Side-chain replacements in a minibinder against a PABS domain-containing protein

The target was a PABS domain-containing protein from Pentapetalae, possibly a single domain of it: MVIDVYKKFFPDISIGYSDPRLTVHIGDGIEFLRSVPEGSFDVIILDAFQQMGSLAEELADNSVLRSVARALSPGGVMSCPADSFWNKDFSVTDTIEHAKKIFSGSVNYAWCTVPAYASGMIGFMVCSNSEVDVKHPLNPLNPDNYGVAKGPPKYYNSEVHTAAFCLPSFAKKRCLLLKSD

The starting binder had 64 residues: GDGDKEYKVLIIAKDKDDEDGDVIVIVEVNDSNPPSVILAAFFLLSDDDDDADAIISFILSLDS

A model of the two together, with the target as the first chain:
Amino acid sequence: MVIDVYKKFFPDISIGYSDPRLTVHIGDGIEFLRSVPEGSFDVIILDAFQQMGSLAEELADNSVLRSVARALSPGGVMSCPADSFWNKDFSVTDTIEHAKKIFSGSVNYAWCTVPAYASGMIGFMVCSNSEVDVKHPLNPLNPDNYGVAKGPPKYYNSEVHTAAFCLPSFAKKRCLLLKSD
Amino acid sequence: GDGDKEYKVLIIAKDKDDEDGDVIVIVEVNDSNPPSVILAAFFLLSDDDDDADAIISFILSLDS
């Protein structure tokens, strides 16, 4: 059945991937991540968009994040879905502090609106082993240069990028009640 | 100018079908831009194109 999934998204391995910049595998993503040489990737995107809670369980295990940290090149950046700051059992501050035990550089939480989601937004972590400034794009996207047929991104621009790291007041607060328990 | 530096991007996404198995995509781009441009790919996910195809198309467009 793995072959059938590959054919659905990429209907012919020999023809569907004519772009020399792409390589596609079907398999266990976590085991693939463990198998790659240390420092192999400049950007790692974990896109588990079907269930945010299942990714939270994998983050609690730490083994996935440690595998990512190993696979990142110097200055490399990873991103993965995180919980919503509307969830009362989720703390942005505590999650960042936890991830900093694994990633030796910058660790940030970002969010964007997703109208179809129950909370209207998705959160995600952006982590690096280096002190990379992920909040300010070095080469801001020029919306006039992206694809005539598709046009510019509908949501994204450089100001939205920076703003994605800004939290509402309730999400910035340290949870003093948690330390009292 | 002429960029010789390749950036390697790894994308691991769950398959939307019932079949077990992740889609693992490696994209090699000749781009002198820093990895922080990758955050743009995340924000495209909010535009109703929240699958691997949208992310791949966007990353490839940065290399042109």
């Amino acid at each position: 059945m793995v072959i059938d999934v590959y054919k659905k998204f990429f209907p012919d391995i020999s023809i569907g991937y004519s772009d020399p910049r792409l390589t596609v595998h079907i398999g266990d993503g976590i085991e693939f991540l463990r198998s790659v040489p240390e420092g192999s990737f400049d950007v790692i995107i974990l896109d588990a968009f079907q269930q945010m809670g299942s990714l939270a369980e994998e983050l609690a295990d730490n083994s996935v994040l440690r595998s990512v940290a190993r696979a990142l090149s110097p200055g490399g950046v990873m991103s993965c879905p995180a919980d919503s700051f509307w969830n009362k059992d989720f703390s942005v501050t505590d999650t960042i502090e936890h991830a900093k035990k694994i990633f030796s550089g910058s660790v940030n939480y970002a969010w964007c609106t997703v109208p179809a989601y129950a909370s209207g937004m998705i959160g995600f972590m952006v982590c690096s082993n280096s002190e990379v400034d992920v909040k300010h794009p070095l080469n801001p996207l020029n919306p006039d240069n992206y694809g005539v047929a598709k046009g510019p991104p509908k949501y994204y621009n450089s100001e939205v990028h920076t703003a994605a790291f800004c939290l509402p007041s309730f999400a910035k607060k340290r949870c003093l009640l948690l330390k009292s328990d | 100018g002429d960029g010789d530096k390749e950036y390697k991007v790894l994308i691991i996404a769950k398959d939307k079908d019932d079949e077990d198995g992740d889609v693992i995509v490696i994209v090699e781009v000749n781009d002198s831009n820093p990895p922080s441009v990758i955050l743009a790919a995340f924000f495209l996910l909010s535009d109703d194109d929240d699958d691997a195809d949208a992310i791949i198309s966007f990353i490839l467009s940065l290399d042109s």

The site had two main parts. Binder strands 1 and 2 paired with the target strands at D42–D47 and R21–G27, respectively, while binder helix 1 lay against a largely hydrophobic surface that included target F124, Y156 and H161. Helix 2 reached target R21, L22, L141 and Y146. All structures and outcomes described here were computed, and none was measured. Each variant was made from the baseline, the best design up to that point, and compared with it.

By the model's reckoning, S36E+F43M was a stronger binder than the starting design. In helix 1, S36 had only grazed the target, whereas E36 lay against target P137 and hydrogen-bonded to the backbone of L138 and N139. M43 gave up the phenylalanine's contacts with target F124 and H161, kept Y156, and added C112, Y155 and V160. Longer reach at 36 or greater flexibility at 43 may have helped, but the two were not separated. This variant became the baseline.

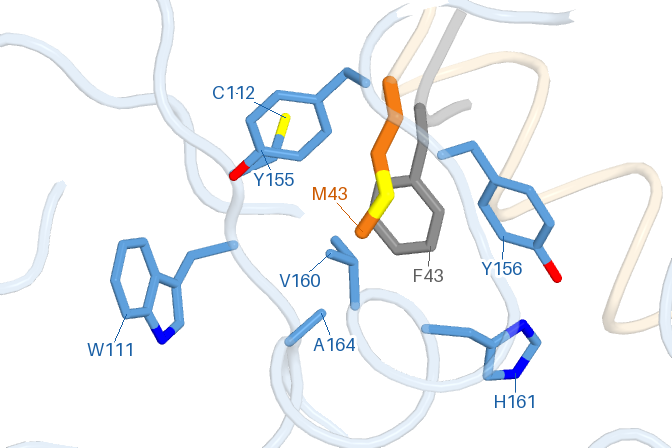
F43M near target C112, Y155, Y156 and V160, with the old side chain in gray, the new one in orange and target residues in blue. Dashes in these pictures mark polar contacts in a single prediction; the discussion ignores those that don't recur across predictions.

P35S+L60Y was predicted to leave the binder poorer. In helix 1, serine preserved the proline's contact with target V134. In helix 2, tyrosine touched target I15, D19 and R21 but lost the leucine's backbone hydrogen bond to R21, and binder L62 left target Y146. The bulky ring may have unsettled this helix, although P35S could also have contributed.

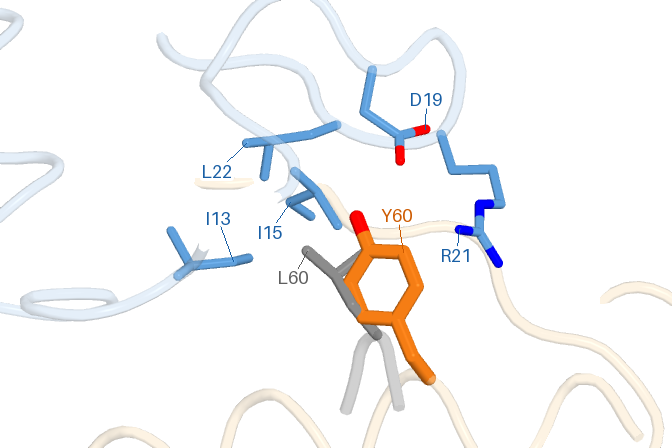
L60Y near target I15, D19 and R21.

The D22Q variant bound about as well as the baseline in the model. Glutamine in strand 2 removed a like-charge approach to target D28 and kept the hydrogen bonds to the G27 and G29 backbone, but no longer packed against G29. These changes may have offset each other, and D22 was retained.

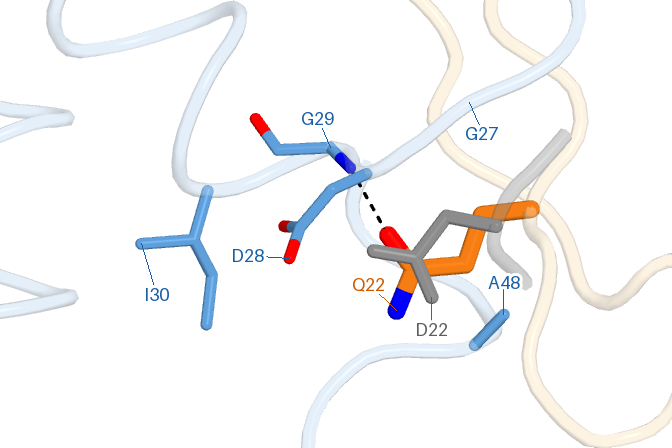
D22Q near target G27, D28 and G29.

The computed effect of A13R was neutral. Alanine in strand 1 had scarcely reached target D47, while arginine formed a salt bridge with it. The cost of desolvating and ordering a long charged side chain may have cancelled the benefit, and the replacement was not kept.

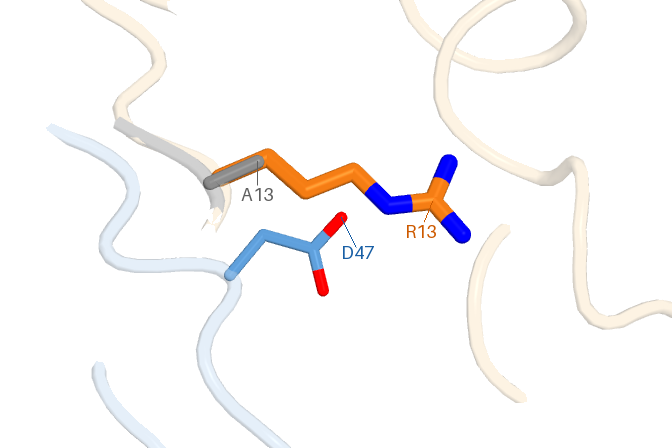
A13R beside target D47.

The model rated D53K+L60I a weaker binder. In helix 2, D53 had hydrogen-bonded to the backbone of target D12 despite their like charges, and L60 had engaged target R21. Neither new residue held a steady contact, and the pose shifted. Reversing the charge thus created no salt bridge, though the loss could not be assigned to either replacement.

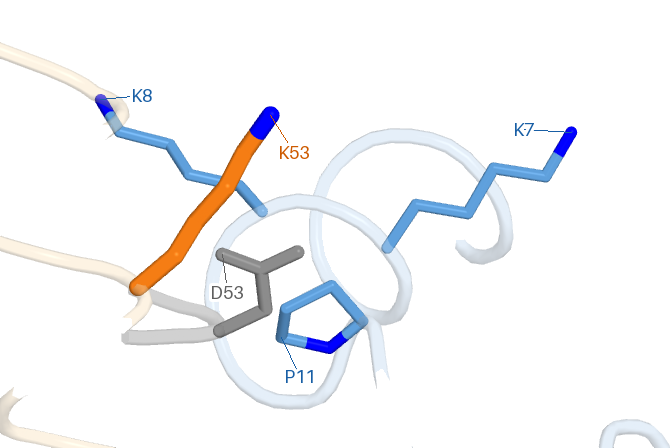
D53K near target K7, K8 and P11, with the old binder laid onto the new pose.

I12M+L60P was predicted to make a poorer binder. Methionine in strand 1 kept the isoleucine's contacts with target G29, L33 and L46 and added Q50. Proline lost the hold on target R21, and the pose moved. Proline lacks an amide hydrogen and tends to disrupt helices, making it the likelier cause, but neither change was tested alone.

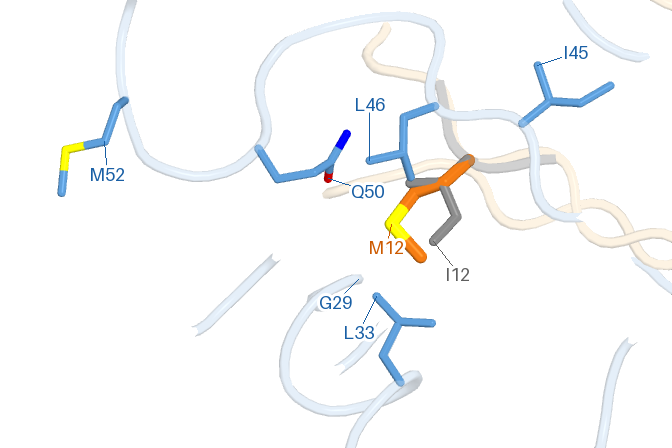
I12M among target G29, L33, L46 and Q50.

D15Y bound less well in the model. This loop position exchanged a contact with target F9 for one with F10, while binder D22 lost its hydrogen bond and packing with target G29. The larger side chain may have displaced the start of strand 2.

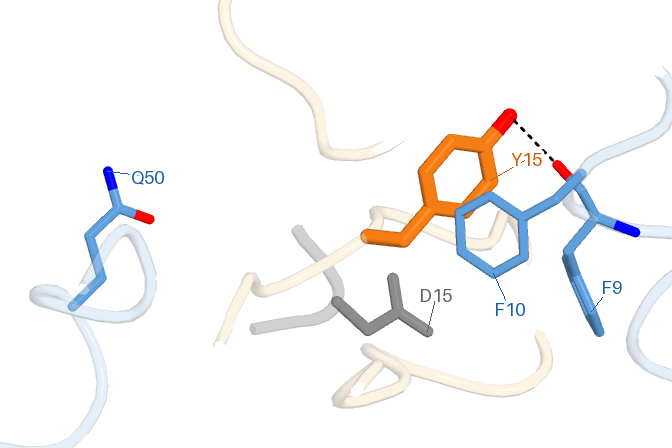
D15Y near target F9 and F10.

The predicted effect of I12Q was a reduction in binding. Glutamine maintained the backbone pairing with target I45 and D47 and the contact with L46, but lost G29 and L33. A polar amide probably suited this hydrophobic patch less well than isoleucine.

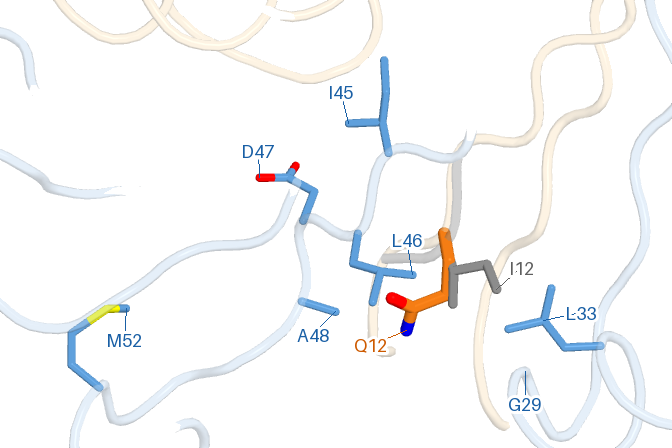
I12Q among target G29, L33 and L46.

By the model's estimate, V9T+F58I was weaker than the baseline. Threonine in strand 1 touched target V43 as valine had. In helix 2, F58 had rested on target L141 and P153, whereas isoleucine made no lasting contact. The pose shifted and the pairing of strand 2 was rearranged. Loss of the aromatic ring was a plausible cause, although the added polarity at position 9 could not be excluded.

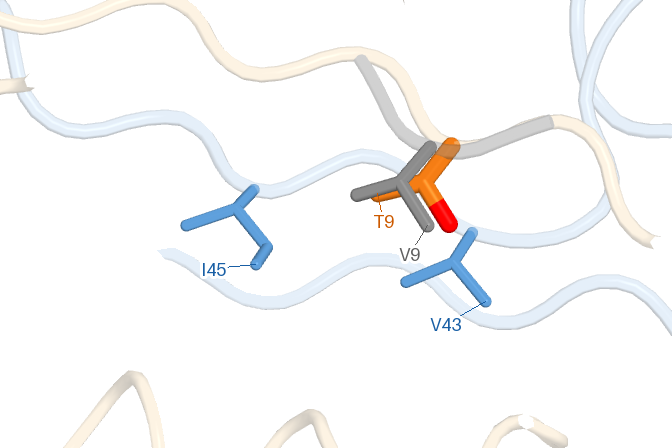
V9T beside target V43 and I45.

K8P was predicted to leave the binder worse off. Proline in strand 1 still touched target F41 and paired with D42 and V43, but one further hydrogen bond to D42 disappeared. Its missing amide hydrogen and constrained backbone probably fitted the strand poorly.

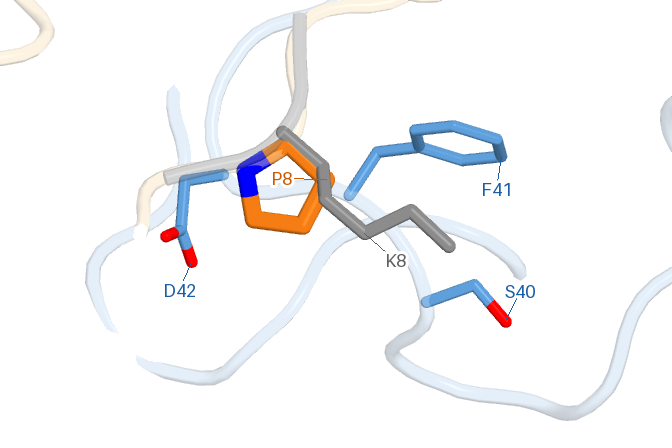
K8P beside target F41 and D42.

The L10V variant bound better in the model. Valine in strand 1 kept the backbone pairing and the packing on target F41 and I44, but no longer reached F32 or L33. Binder I11, A13 and I55 gained contacts with target F49. A smaller, β-branched residue, well suited to strands, may have let the sheet settle more comfortably. L10V was carried into the baseline.

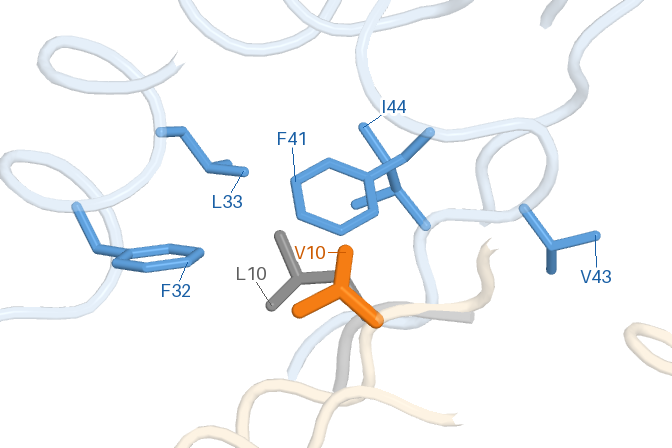
L10V near target F32, L33, F41 and I44.

D47S reduced predicted binding. At the end of helix 1, the aspartate had packed against target K154 and hydrogen-bonded to the backbone of K154 and Y155. Serine made no stable contact, probably because it was too short to replace the carboxylate as an acceptor.

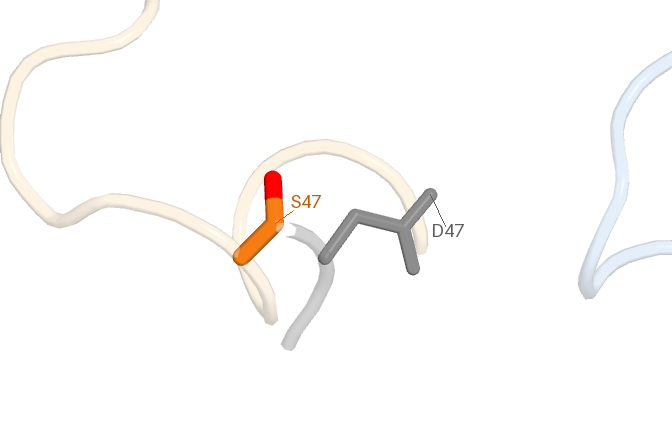
D47S, with the old binder laid onto the new pose and no target residue close enough to be drawn.

The model judged L39N a far weaker binder. L39 in helix 1 had nestled among target F124, Y156, H161 and F165. Asparagine hydrogen-bonded to Y156 and H161 but lost both phenylalanines, and the pose shifted. The new polar bonds evidently did not repay the loss of hydrophobic packing in this aromatic pocket.

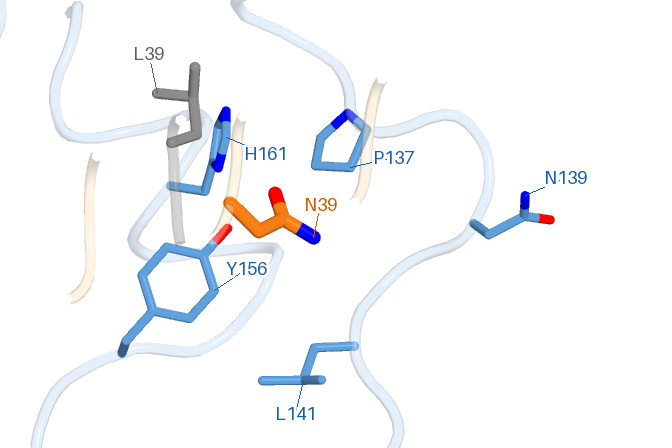
L39N near target Y156 and H161, with the old binder laid onto the new pose.

V25I was predicted to give a poorer binder. Valine in strand 2 had packed against target F10, whereas isoleucine lost that contact and only brushed L22 and T23. Even one extra carbon may have been hard to accommodate here.

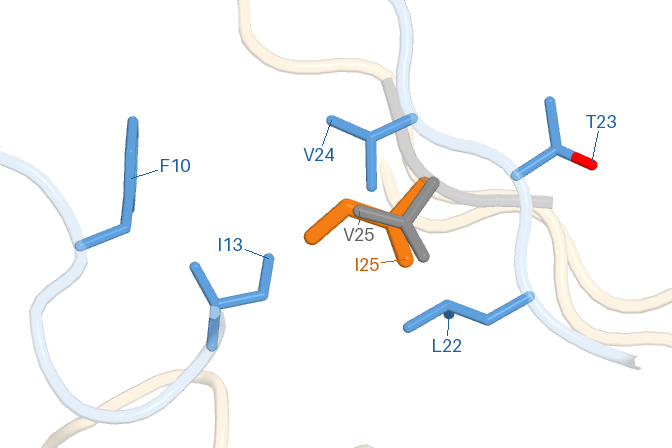
V25I near target F10, L22 and T23.

D20L also bound less well in the model. The loop aspartate had rested on target V5, while leucine made only glancing contacts with V5, K8, F9 and I26. Binder K14 lost a hydrogen bond to target Q50. The added hydrophobic surface apparently found no snug site, and the loop may have rearranged.

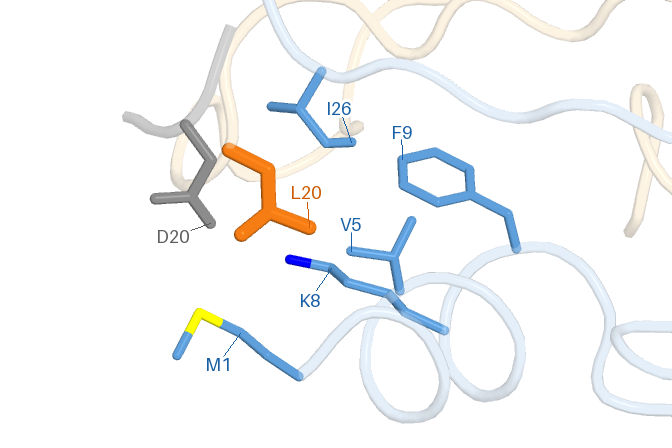
D20L near target V5, K8, F9 and I26.

The computed effect of Y7F was an improvement. Without the hydroxyl, this strand 1 residue kept its contact with target D42 and added V43. Binder P35 and V37 gained contacts with target V77 and V43, respectively, suggesting that a less polar ring helped this hydrophobic cluster close. Binder I11 and A13 left target F49, so those contacts seemed dispensable. Y7F joined the baseline.

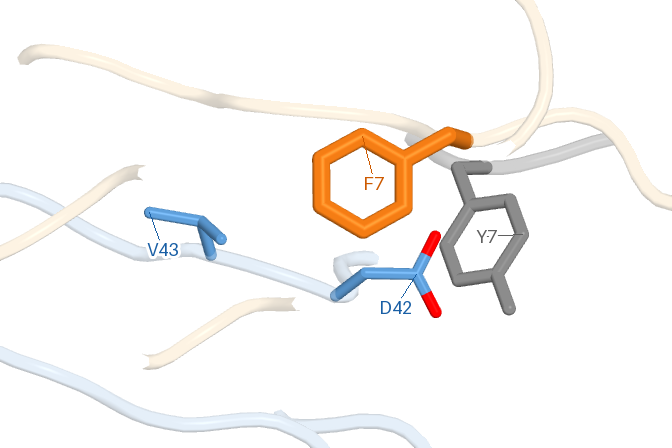
Y7F beside target D42 and V43.

By the model's reckoning, D22M was a weaker binder. Methionine kept the backbone pairing with target G27 and touched A48, but lost the hydrogen bond to the G29 backbone. Glutamine had kept that bond at no predicted cost, which suggested that polarity mattered more here than charge.

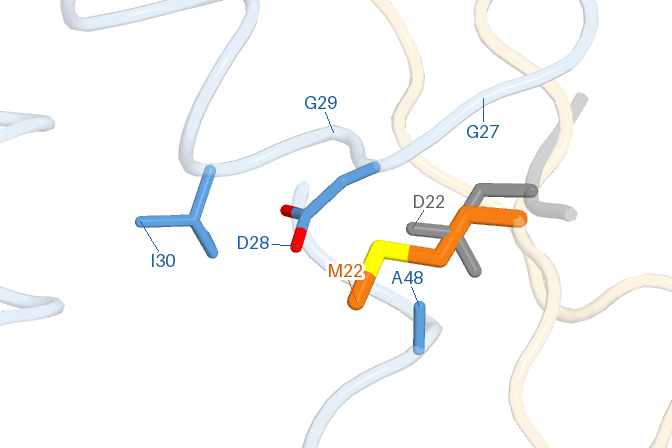
D22M near target G27, G29 and A48.

The best design overall carried Y7F+L10V+S36E+F43M. It had a confidently modelled interface and was predicted to bind far better than the starting design: GDGDKEFKVVIIAKDKDDEDGDVIVIVEVNDSNPPEVILAAFMLLSDDDDDADAIISFILSLDS

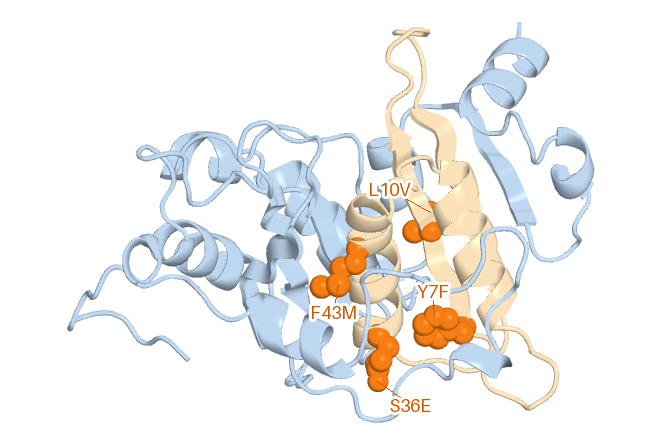
The final complex, with the target in pale blue, the binder in pale orange and the side chains that differ from the start as orange spheres.

Taken together, the predictions favored two paired strands with closely fitting hydrophobic side chains: binder F7 against target V43, V10 against F41 and I44, I12 against L33 and L46, and V25 against F10. In helix 1, they favored leucine at 39 in the target's aromatic pocket, and E36 together with M43. Side chains able to hydrogen-bond to the target backbone were preferred at binder positions 22 and 47. F58 and L60 appeared worth keeping, although they were only ever replaced in combination with other residues. The predictions disfavored polar residues at 12 and especially 39, proline at 8, extra bulk at 25, and large hydrophobic residues at loop positions 15 and 20. Neither adding a salt bridge at 13 nor removing a like-charge pair at 22 was enough to improve predicted binding.